The surface that the binder covers consists of a β-strand and a neighbouring, largely hydrophobic patch of helices and loops. It belongs to the target, a DUF1425 domain-containing protein from Pseudoalteromonas, and the binder is a 76-residue minibinder. All structures and binding effects described here are computed, and none is measured.

Target sequence: MKLSQHILLATFCVISLGCVHNPITTGVGTSLIPATTKSLDQEQLKQYISIDNSALANRLHLTQSLARYHNDYLQVNVSVKSDYHKSQKLQYQFSWFDSAGFEIDATKQNWQAIDLHGGQHTQLTGLAKNKQATHFKLYIREVATQLQRF

Starting binder sequence: GKRKIYNFIFILEYKDGTVRINNFRYRGDYSEEELKAIARRLLREQKEKYKDEDVEEYPQYYYYYDDDGNIKYYEV

The predicted pose of the binder on its target:
Amino acid sequence: MKLSQHILLATFCVISLGCVHNPITTGVGTSLIPATTKSLDQEQLKQYISIDNSALANRLHLTQSLARYHNDYLQVNVSVKSDYHKSQKLQYQFSWFDSAGFEIDATKQNWQAIDLHGGQHTQLTGLAKNKQATHFKLYIREVATQLQRF
Amino acid sequence: GKRKIYNFIFILEYKDGTVRINNFRYRGDYSEEELKAIARRLLREQKEKYKDEDVEEYPQYYYYYDDDGNIKYYEV
Repeated sequence: MKLSQHILLATFCVISLGCVHNPITTGVGTSLIPATTKSLDQEQLKQYISIDNSALANRLHLTQSLARYHNDYLQVNVSVKSDYHKSQKLQYQFSWFDSAGFEIDATKQNWQAIDLHGGQHTQLTGLAKNKQATHFKLYIREVATQLQRF
Repeated sequence: GKRKIYNFIFILEYKDGTVRINNFRYRGDYSEEELKAIARRLLREQKEKYKDEDVEEYPQYYYYYDDDGNIKYYEV
């Protein structure tokens, strides 16, 4: 498929498959190119909802996402609420994508740890460091807490 | 029916290009007509909450995970 003149949804499908290294992820993607998204079809909707672990997804409620440009840099705030009564040790990471759907700095991992207590609300903030970023995905995963004997 | 977690998503785009996505979660055994009623009420509440802001409202959706873990979604 040629990518010469169009922002293609097929590129977003490749991005979704790029979650192979995360054993448990919950993602919320958004695009700031809104004119083509006023009537979303099923493939476009998948770009806003990317969840590969239903058990974790049921224990986390991403209540609000806010995305805007500040001095041409994409700035994102995602509000998360625990729907679980126990504490959860989690890690999260933002990935940034250009208008052609290619991930920016794909080889750099910047997982950040959080402890999310029962019923706790928190906000996860990301700022793209590249002006070419037009959308993001948030990945959240569990941290293994069981100590291995030896 | 079986109890499920339904997520109602509202995508609000501001005239300045800001995007807000609000997600409302309901746990229960709901018929299609009940889900539509919830969606219509939430839409009315969203319109009232943001009436003084430069926001365009977009189609709302609800989704849930079926017994096999697949996401199912519907436009309202």

At the outset, the binder's second strand pairs with the target strand through backbone hydrogen bonds, from binder Val19, Ile21 and Asn23 to target Ala67, Ser65 and Thr63, respectively. Its third and fourth strands lay mostly aromatic side chains over target Leu40, Leu45, Ile49 and Ile51. Each step makes one or more swaps in the binder and is compared with the parent sequence, the best design up to that point.

Following Ile21Val, in the second strand, the complex with the target is predicted to be about equally stable. The shorter side chain gives up its packing against target Tyr48, while the backbone bond to target Ser65 survives. The binder shifts and loses contacts with target Lys38, Leu40 and Ala57. Backbone pairing may matter more here than the Tyr48 contact. The parent sequence is retained.

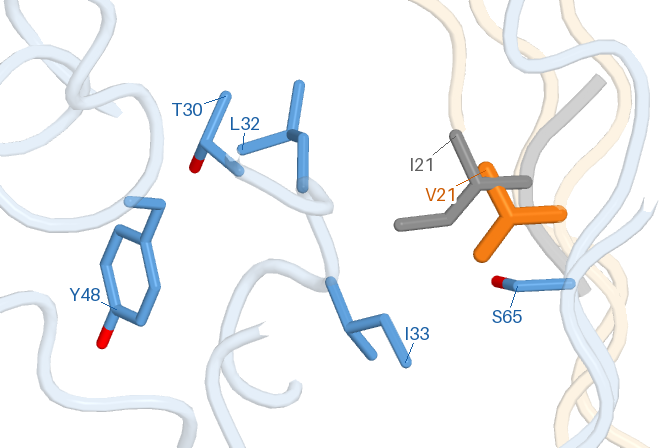
Ile21Val is shown near target Tyr48 and Ser65, with the old side chain gray, the new one orange and target residues blue. Only one of the repeated predictions is pictured each time, with dashes for its possible hydrogen bonds; the text follows the consensus of the predictions, so the two can differ.

Asn23Arg, Tyr50Met and Tyr65Ile, applied together, yield what is predicted to be a looser binder. Arg23 keeps the backbone pairing with target Thr63 and, in a shifted pose, reaches Thr30, but it lacks the asparagine's hydrogen bonds to target His61 and Leu62. Ile65, in the third strand, holds target Ile51 but releases Ser54 and Ala57. Helix position 50 has little contact either way. The cost cannot be assigned to one swap, and all are dropped.

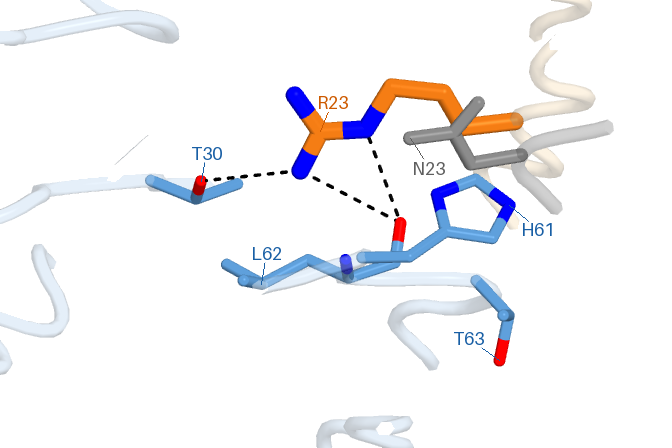
Asn23Arg is shown with target Thr30, His61, Leu62 and Thr63.

For Ile9Trp with Tyr50Gln and Tyr73Phe, the computed call is no appreciable difference. Trp9, in the first strand, rests on target Ile49 as isoleucine does, and Gln50 makes no lasting contact. Phe73, in the fourth strand, extends its packing from target Leu45 to Gln42 and Ile49. The pose shifts, however, and binder Thr18 and Arg20 lose contacts with the target strand, which may cancel any gain. The swaps are not kept.

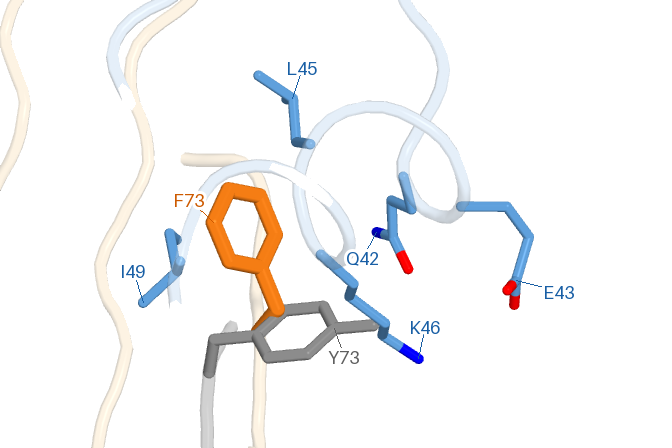
Tyr73Phe is shown with target Gln42, Leu45 and Ile49.

Relative to the parent sequence, Phe24Leu gives a roughly equivalent binder in the prediction. Both side chains only graze target His61, so this second-strand position appears not to need an aromatic ring. A shift in pose removes packing on target Lys38 and Ala57 at no evident cost. Phe24 stays.

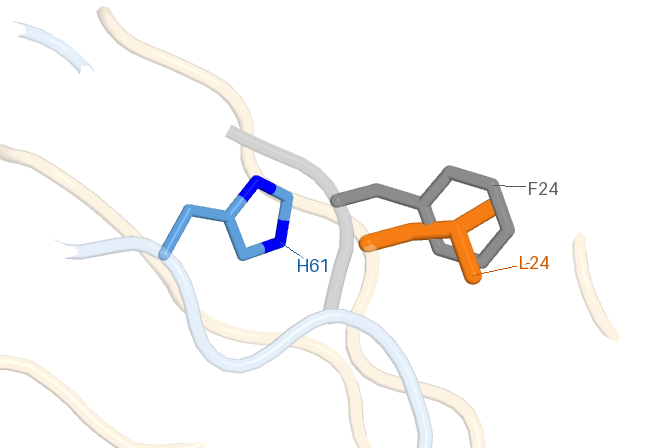
Phe24Leu is shown beside target His61.

As a result of Val19Lys, predicted affinity holds. The backbone bond to target Ala67 remains, and the long lysine side chain adds packing on target Leu32 and Ala35. As the binder moves, its Ile21 also meets Leu32, while its Tyr65 leaves target Ala57. The added contacts bring no net benefit, and the swap is set aside.

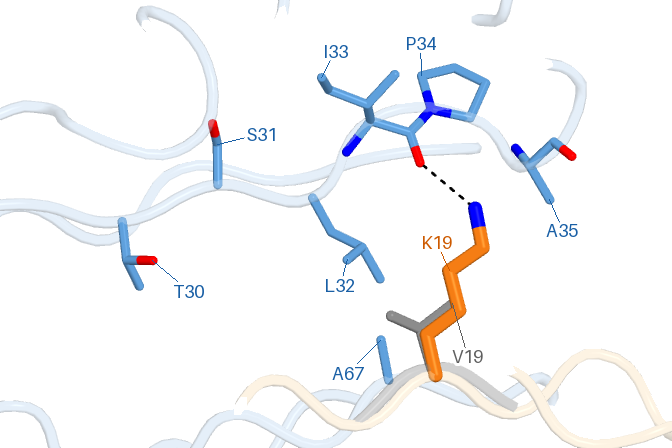
Val19Lys is shown with target Leu32, Ala35 and Ala67.

For the Pro59Gln variant, the predicted binding affinity improves. Proline at this third-strand position packs on target Lys38, whereas glutamine only brushes it. The binder also loses hydrogen bonds to the backbone of target Leu40 and Leu62, and packing on Ala57, so the contacts do not explain the gain. One possibility is that the strand benefits from replacing proline, which restricts the backbone and lacks an amide hydrogen. Gln59 enters the parent sequence.

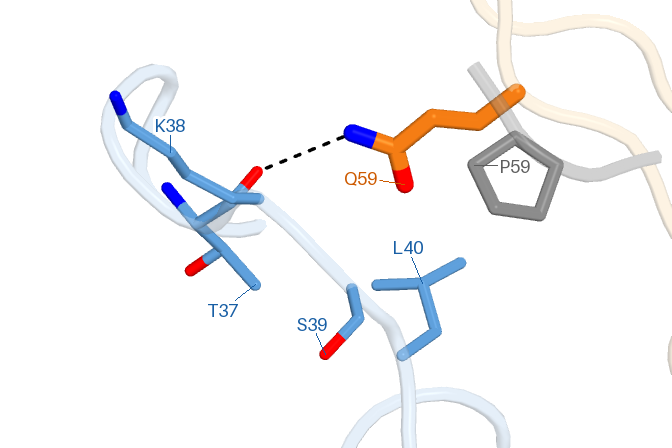
Pro59Gln is shown beside target Thr37, Lys38, Ser39 and Leu40.

Following Ile11Tyr, Ile21His and Asn22Gly, the modelled complex is much less stable. Tyr11, in the first strand, packs on target Lys38, where isoleucine skims Leu40 and Tyr48. His21 keeps the backbone bond to target Ser65 but leaves Tyr48. Gly22 forfeits the hydrogen bond to target Gln64, and binder Ile5 comes off target Asn58. Glycine is also a poor strand former and may loosen the paired edge, although no swap is isolated. All are discarded.

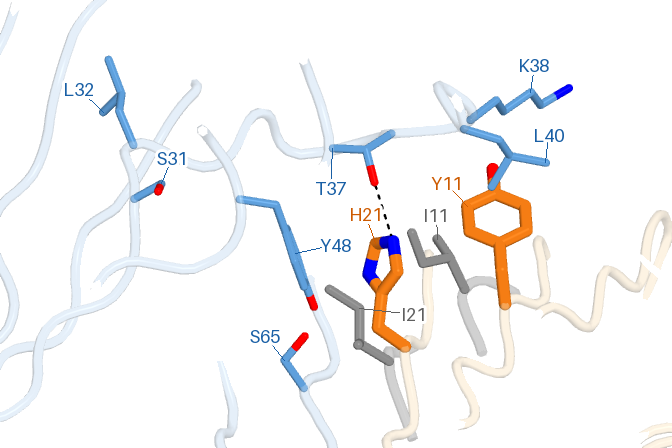
Ile21His and Ile11Tyr are shown with target Lys38, Leu40, Tyr48 and Ser65.

Ile11Phe, Gly17Ile and Asn22Leu, applied to the parent sequence, yield a far looser binder by prediction. The variant cannot be placed reliably on the target, so its contacts are unknown. Leucine cannot make the side-chain hydrogen bond that Asn22 offers target Gln64. The other swaps add bulk where the parent sequence lightly touches target Leu40, Tyr48 and Ala67. Any of these could be responsible, and none is kept.

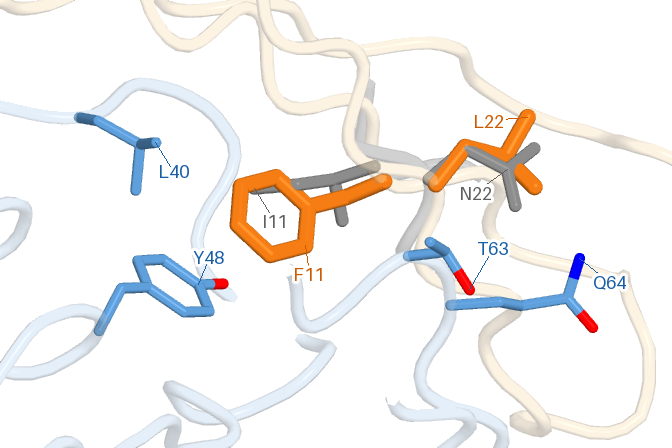
Ile11Phe and Asn22Leu are laid onto the earlier design's pose, near target Leu40, Tyr48, Thr63 and Gln64.

For Ile21Val with Tyr61Phe and Tyr65Leu, the computed call is better. Val21 again keeps its backbone pairing and leaves target Tyr48. In the third strand, Phe61 adds target Ile49 to its contacts with Leu40 and Leu45, and Leu65 adds target Ser54 to Ile51. Binder Asn23 and Arg25 regain hydrogen bonds to the backbone of target Leu62 and Asn58. Since Ile21Val alone is neutral in the starting design, a closer nonpolar fit by the third strand is a plausible cause, though not an isolated one. All three swaps join the parent sequence.

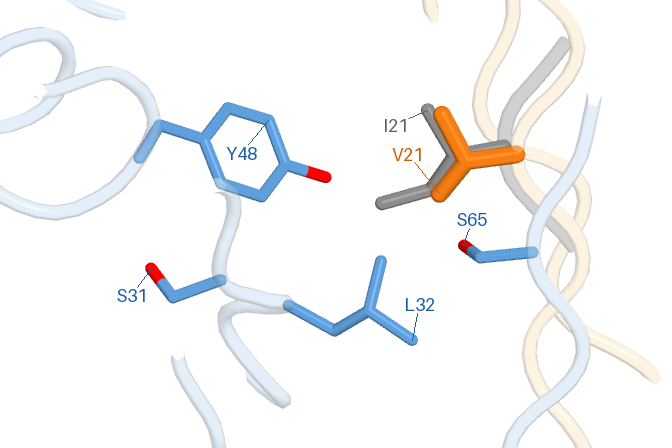
Ile21Val is shown with target Ser31, Leu32, Tyr48 and Ser65.

Relative to this new parent sequence, Val21Ser makes an essentially equivalent binder in the prediction. Serine preserves the backbone pairing with target Ser65 and adds a further hydrogen bond to that residue. Elsewhere, binder Arg20 loses packing on target Gln64, and binder Tyr73 loses a bond to the backbone of target Leu40. Position 21 apparently need not be hydrophobic, but valine is retained.

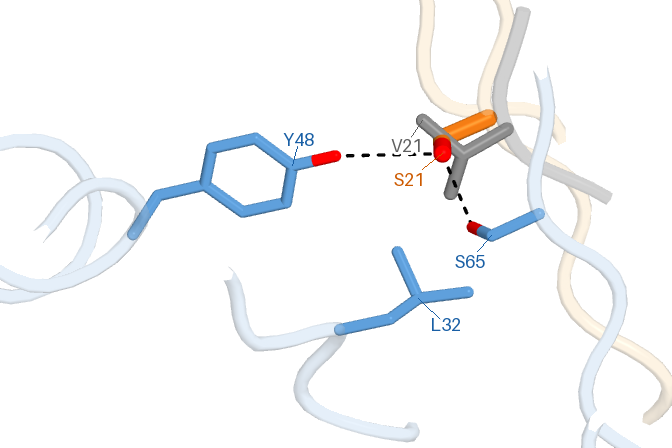
Val21Ser is shown with target Leu32, Tyr48 and Ser65.

As a result of Asn23Met, Tyr63Ile and Glu75Ser, predicted affinity decreases sharply. Met23 keeps its backbone bonds but loses the asparagine's packing on target His61 and Thr63 and its bond to Leu62. Ile63, in the third strand, holds target Ile49 but not Ile51, and Ser75, in a loop, gives up target Ser39. The pose shifts, with further losses at target Ser54 and Asn58. Weakening both the strand edge and the hydrophobic patch may account for the size of the drop. The parent sequence stands.

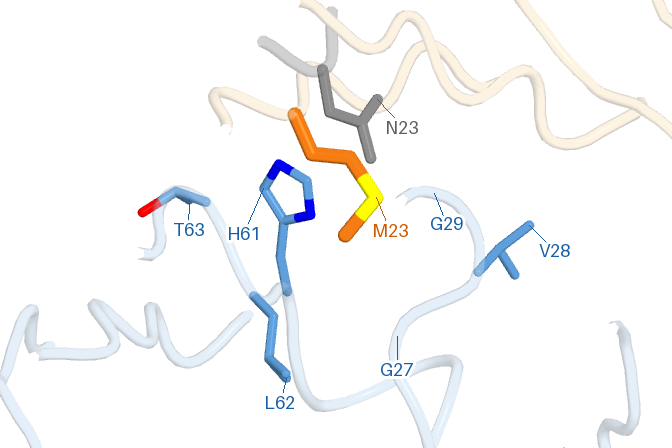
Asn23Met is shown with target His61, Leu62 and Thr63.

For the variant carrying Ile11Glu, Val21Phe and Asn22Leu, the predicted binding affinity declines steeply. Glu11 abandons the packing on target Tyr48, and Leu22 lies against target Gln64 without hydrogen bonding to it. Phe21 remains paired with target Ser65 and reaches Thr11 in a shifted pose, while contacts with target Leu40 and Ser54 are lost. A charge may be unwelcome beside the hydrophobic patch, but positions 11 and 22 again change together and cannot be told apart. The swaps are dropped.

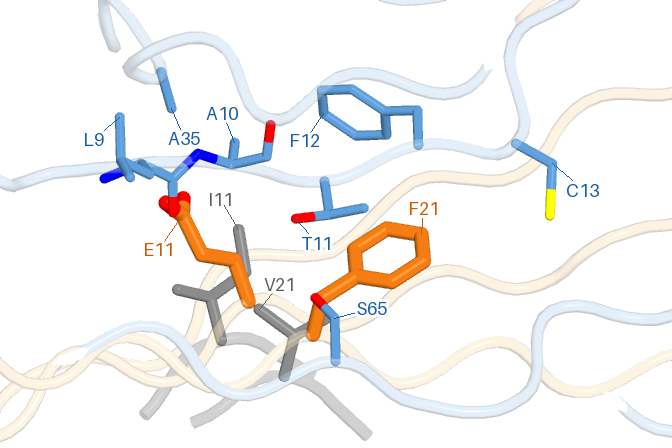
Val21Phe and Ile11Glu are shown with target Thr11, Ala35 and Ser65.

Following Val21Ile, Gln60Met and Phe61Tyr, the complex is predicted to be less stable. Ile21 makes the same backbone bond as valine, and position 60 has no lasting target contact before or after. The visible change is at Tyr61, which keeps target Leu45 but loses Leu40 and Ile49. Its hydroxyl may sit less comfortably on this nonpolar surface, although the other swaps could contribute. None is carried forward.

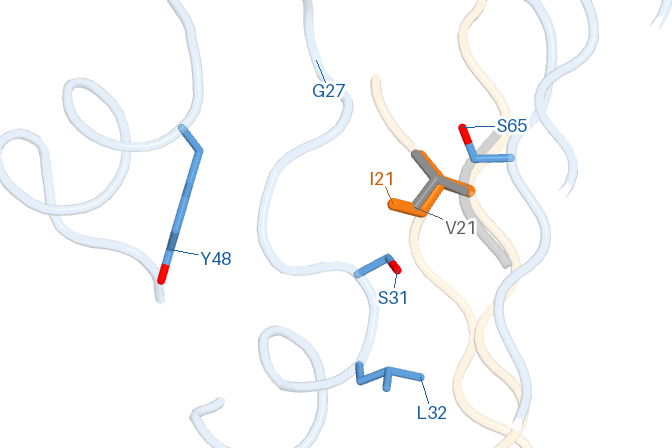
Val21Ile is shown with target Ser31, Leu32, Tyr48 and Ser65.

Asn23Arg, Phe61Tyr and Tyr63Phe, applied together, yield a much looser predicted binder. Of the asparagine's contacts, Arg23 retains only the backbone pairing with target Thr63. Tyr61 packs on target Leu40 alone, and Phe63 keeps target Ile49 but releases Ile51. Contacts with target Ser39 and Ser54 also disappear, as does binder Tyr73's bond to target Leu40. The long, charged arginine seems a poor substitute for a compact amide, but the patch is disturbed as well. The parent sequence is unchanged.

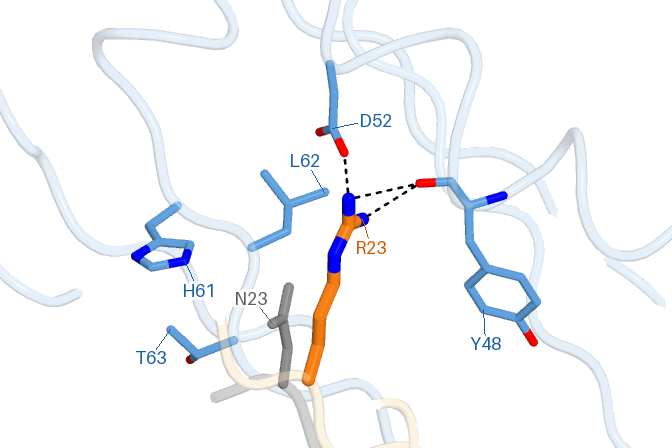
Asn23Arg is shown with target His61, Leu62 and Thr63.

For Arg27Phe, the computed call is no real difference. The swap removes a salt bridge between the second strand and target Asp83, and phenylalanine finds no stable partner. Hydrogen bonds to the backbone of target Leu40 and Leu62 also lapse. The salt bridge thus appears dispensable, perhaps because binder Arg25 pairs with the same aspartate. Arg27 remains.

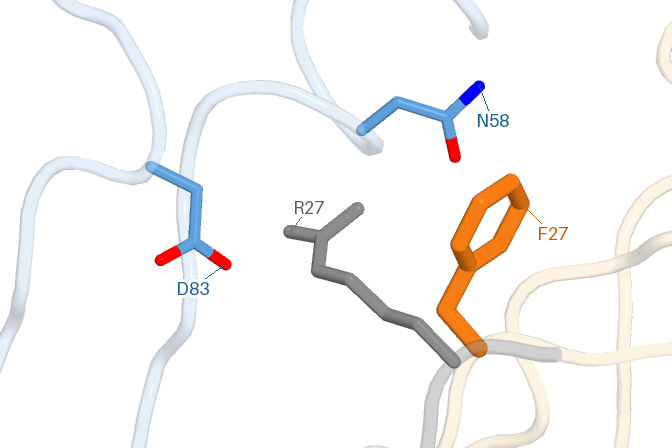
Arg27Phe is shown with target Asn58 and Asp83.

Relative to the parent sequence, Ile11Val, Phe61Tyr and Glu75Tyr give a binder predicted to be about equivalent. Val11 leaves target Tyr48, and Tyr61 makes only glancing contact with the hydrophobic patch. In the shifted pose, however, Tyr75 trades target Ser39 for Leu40, Asp41 and Leu45, and binder Tyr73 gains target Ile49 while losing its bond to Leu40. This new packing may compensate for what position 61 gives up. The swaps are not adopted.

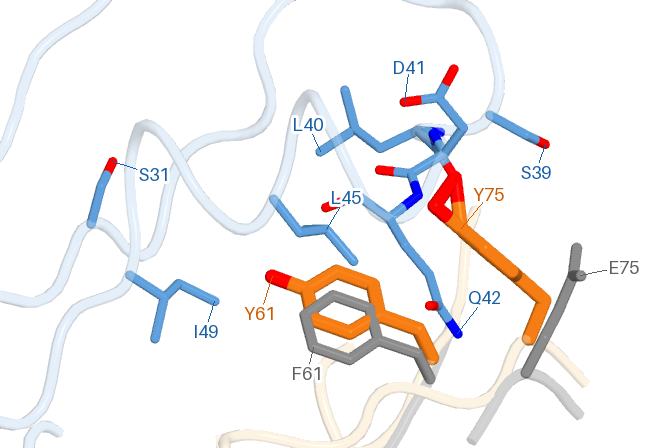
Glu75Tyr and Phe61Tyr are shown with target Ser39, Leu40, Asp41, Leu45 and Ile49.

As a result of Ile11Val, Gly69Asn and Glu75Leu, computed affinity holds. Val11 keeps only a slight touch on target Tyr48. Asn69, in the fourth strand, packs on and hydrogen bonds to target Ser54, which glycine merely grazes. Leu75 moves from target Ser39 onto Leu40 and Leu45. The new contacts are chemically well matched, yet the set brings no net gain and is not kept.

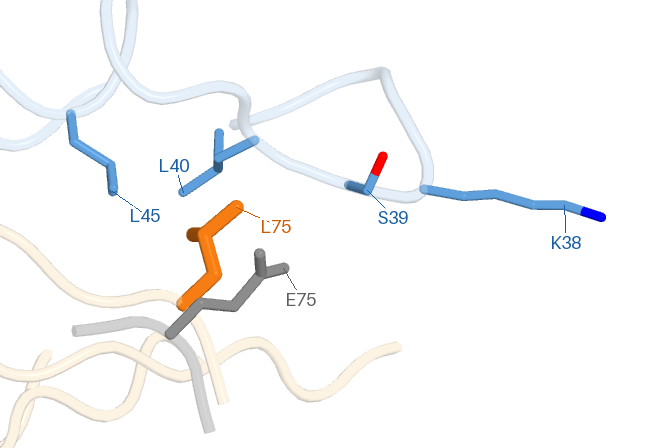
Glu75Leu is shown with target Lys38, Ser39, Leu40 and Leu45.

For the Gln59Lys variant, the predicted binding affinity holds steady. Both side chains only skim the target loop around Ala35 and Thr37, and contacts from binder Tyr73 and Glu75 to target Leu40 and Ser39 are lost. That lysine serves as well as glutamine supports the idea that the earlier gain comes from removing proline. Gln59 stays.

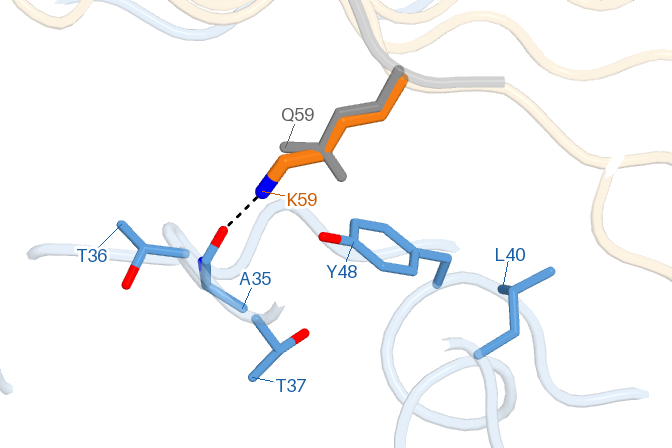
Gln59Lys is shown with target Ala35, Thr36, Thr37 and Leu40.

Following Asn23Phe, Phe24Leu and Gly69Ala, the modelled complex is less stable. Phe23 keeps its backbone bonds and packs on target Leu62, Thr63 and Gln64, but it lacks the asparagine's bond to Leu62 and packing on His61. Leu24 and Ala69 hardly touch the target. Binder Ile5 and Arg25 lose contacts with target Asn58, while binder Tyr73 exchanges its bond to target Leu40 for packing on Lys46. Phe24Leu alone is neutral in the starting design, so position 23 is the likeliest cause, although Ala69 is not excluded. The swaps are dropped.

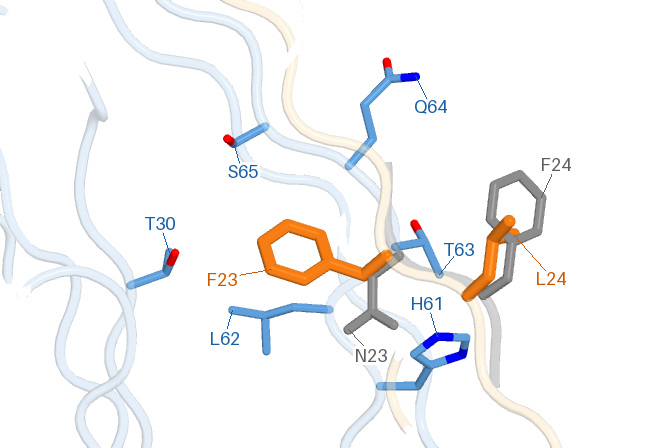
Asn23Phe and Phe24Leu are shown with target His61, Leu62, Thr63 and Gln64.

The best design overall carries Ile21Val, Pro59Gln, Tyr61Phe and Tyr65Leu. It is predicted to bind far better than the starting binder, and its interface is modelled with confidence.

Final binder sequence: GKRKIYNFIFILEYKDGTVRVNNFRYRGDYSEEELKAIARRLLREQKEKYKDEDVEEYQQFYYYLDDDGNIKYYEV

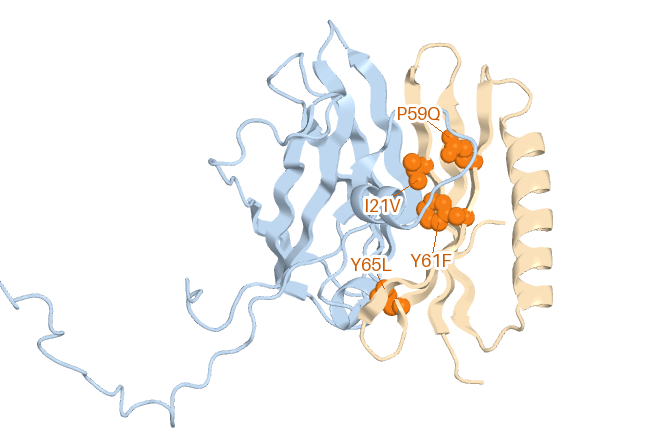
The whole final complex is shown with the target pale blue, the binder pale orange and the side chains that differ from the start as orange spheres.

Against this target, the predictions favor an intact strand pairing through binder positions 19, 21 and 23, supported by polar side chains. These are Arg20 and Asn22 at target Gln64, Asn23 at target His61 to Thr63, and Arg25 at the target's backbone and Asp83, although the two arginines are never varied. Every variant that replaces Asn22 or Asn23 is predicted to bind less well, always in the company of other swaps. Position 21 accepts isoleucine, valine or serine, and position 11, beside target Tyr48, accepts isoleucine or valine. Aromatic residues at either position, and glutamate at 11, occur only in much poorer predicted binders.

Over the hydrophobic patch, the predictions favor Phe61 on target Leu40, Leu45 and Ile49, Tyr63 on Ile49 and Ile51, and Leu65 on Ile51 and Ser54, with binder Ile71 and Tyr73 completing the cover. Position 59 does better with glutamine or lysine than with proline. Positions 24, 27 and 75 and the side chain at 19 appear permissive, and extra contacts there bring no computed gain. The changes to avoid are proline at 59, loss of the asparagines along the paired strand, and swaps that uncover the patch without supplying other packing.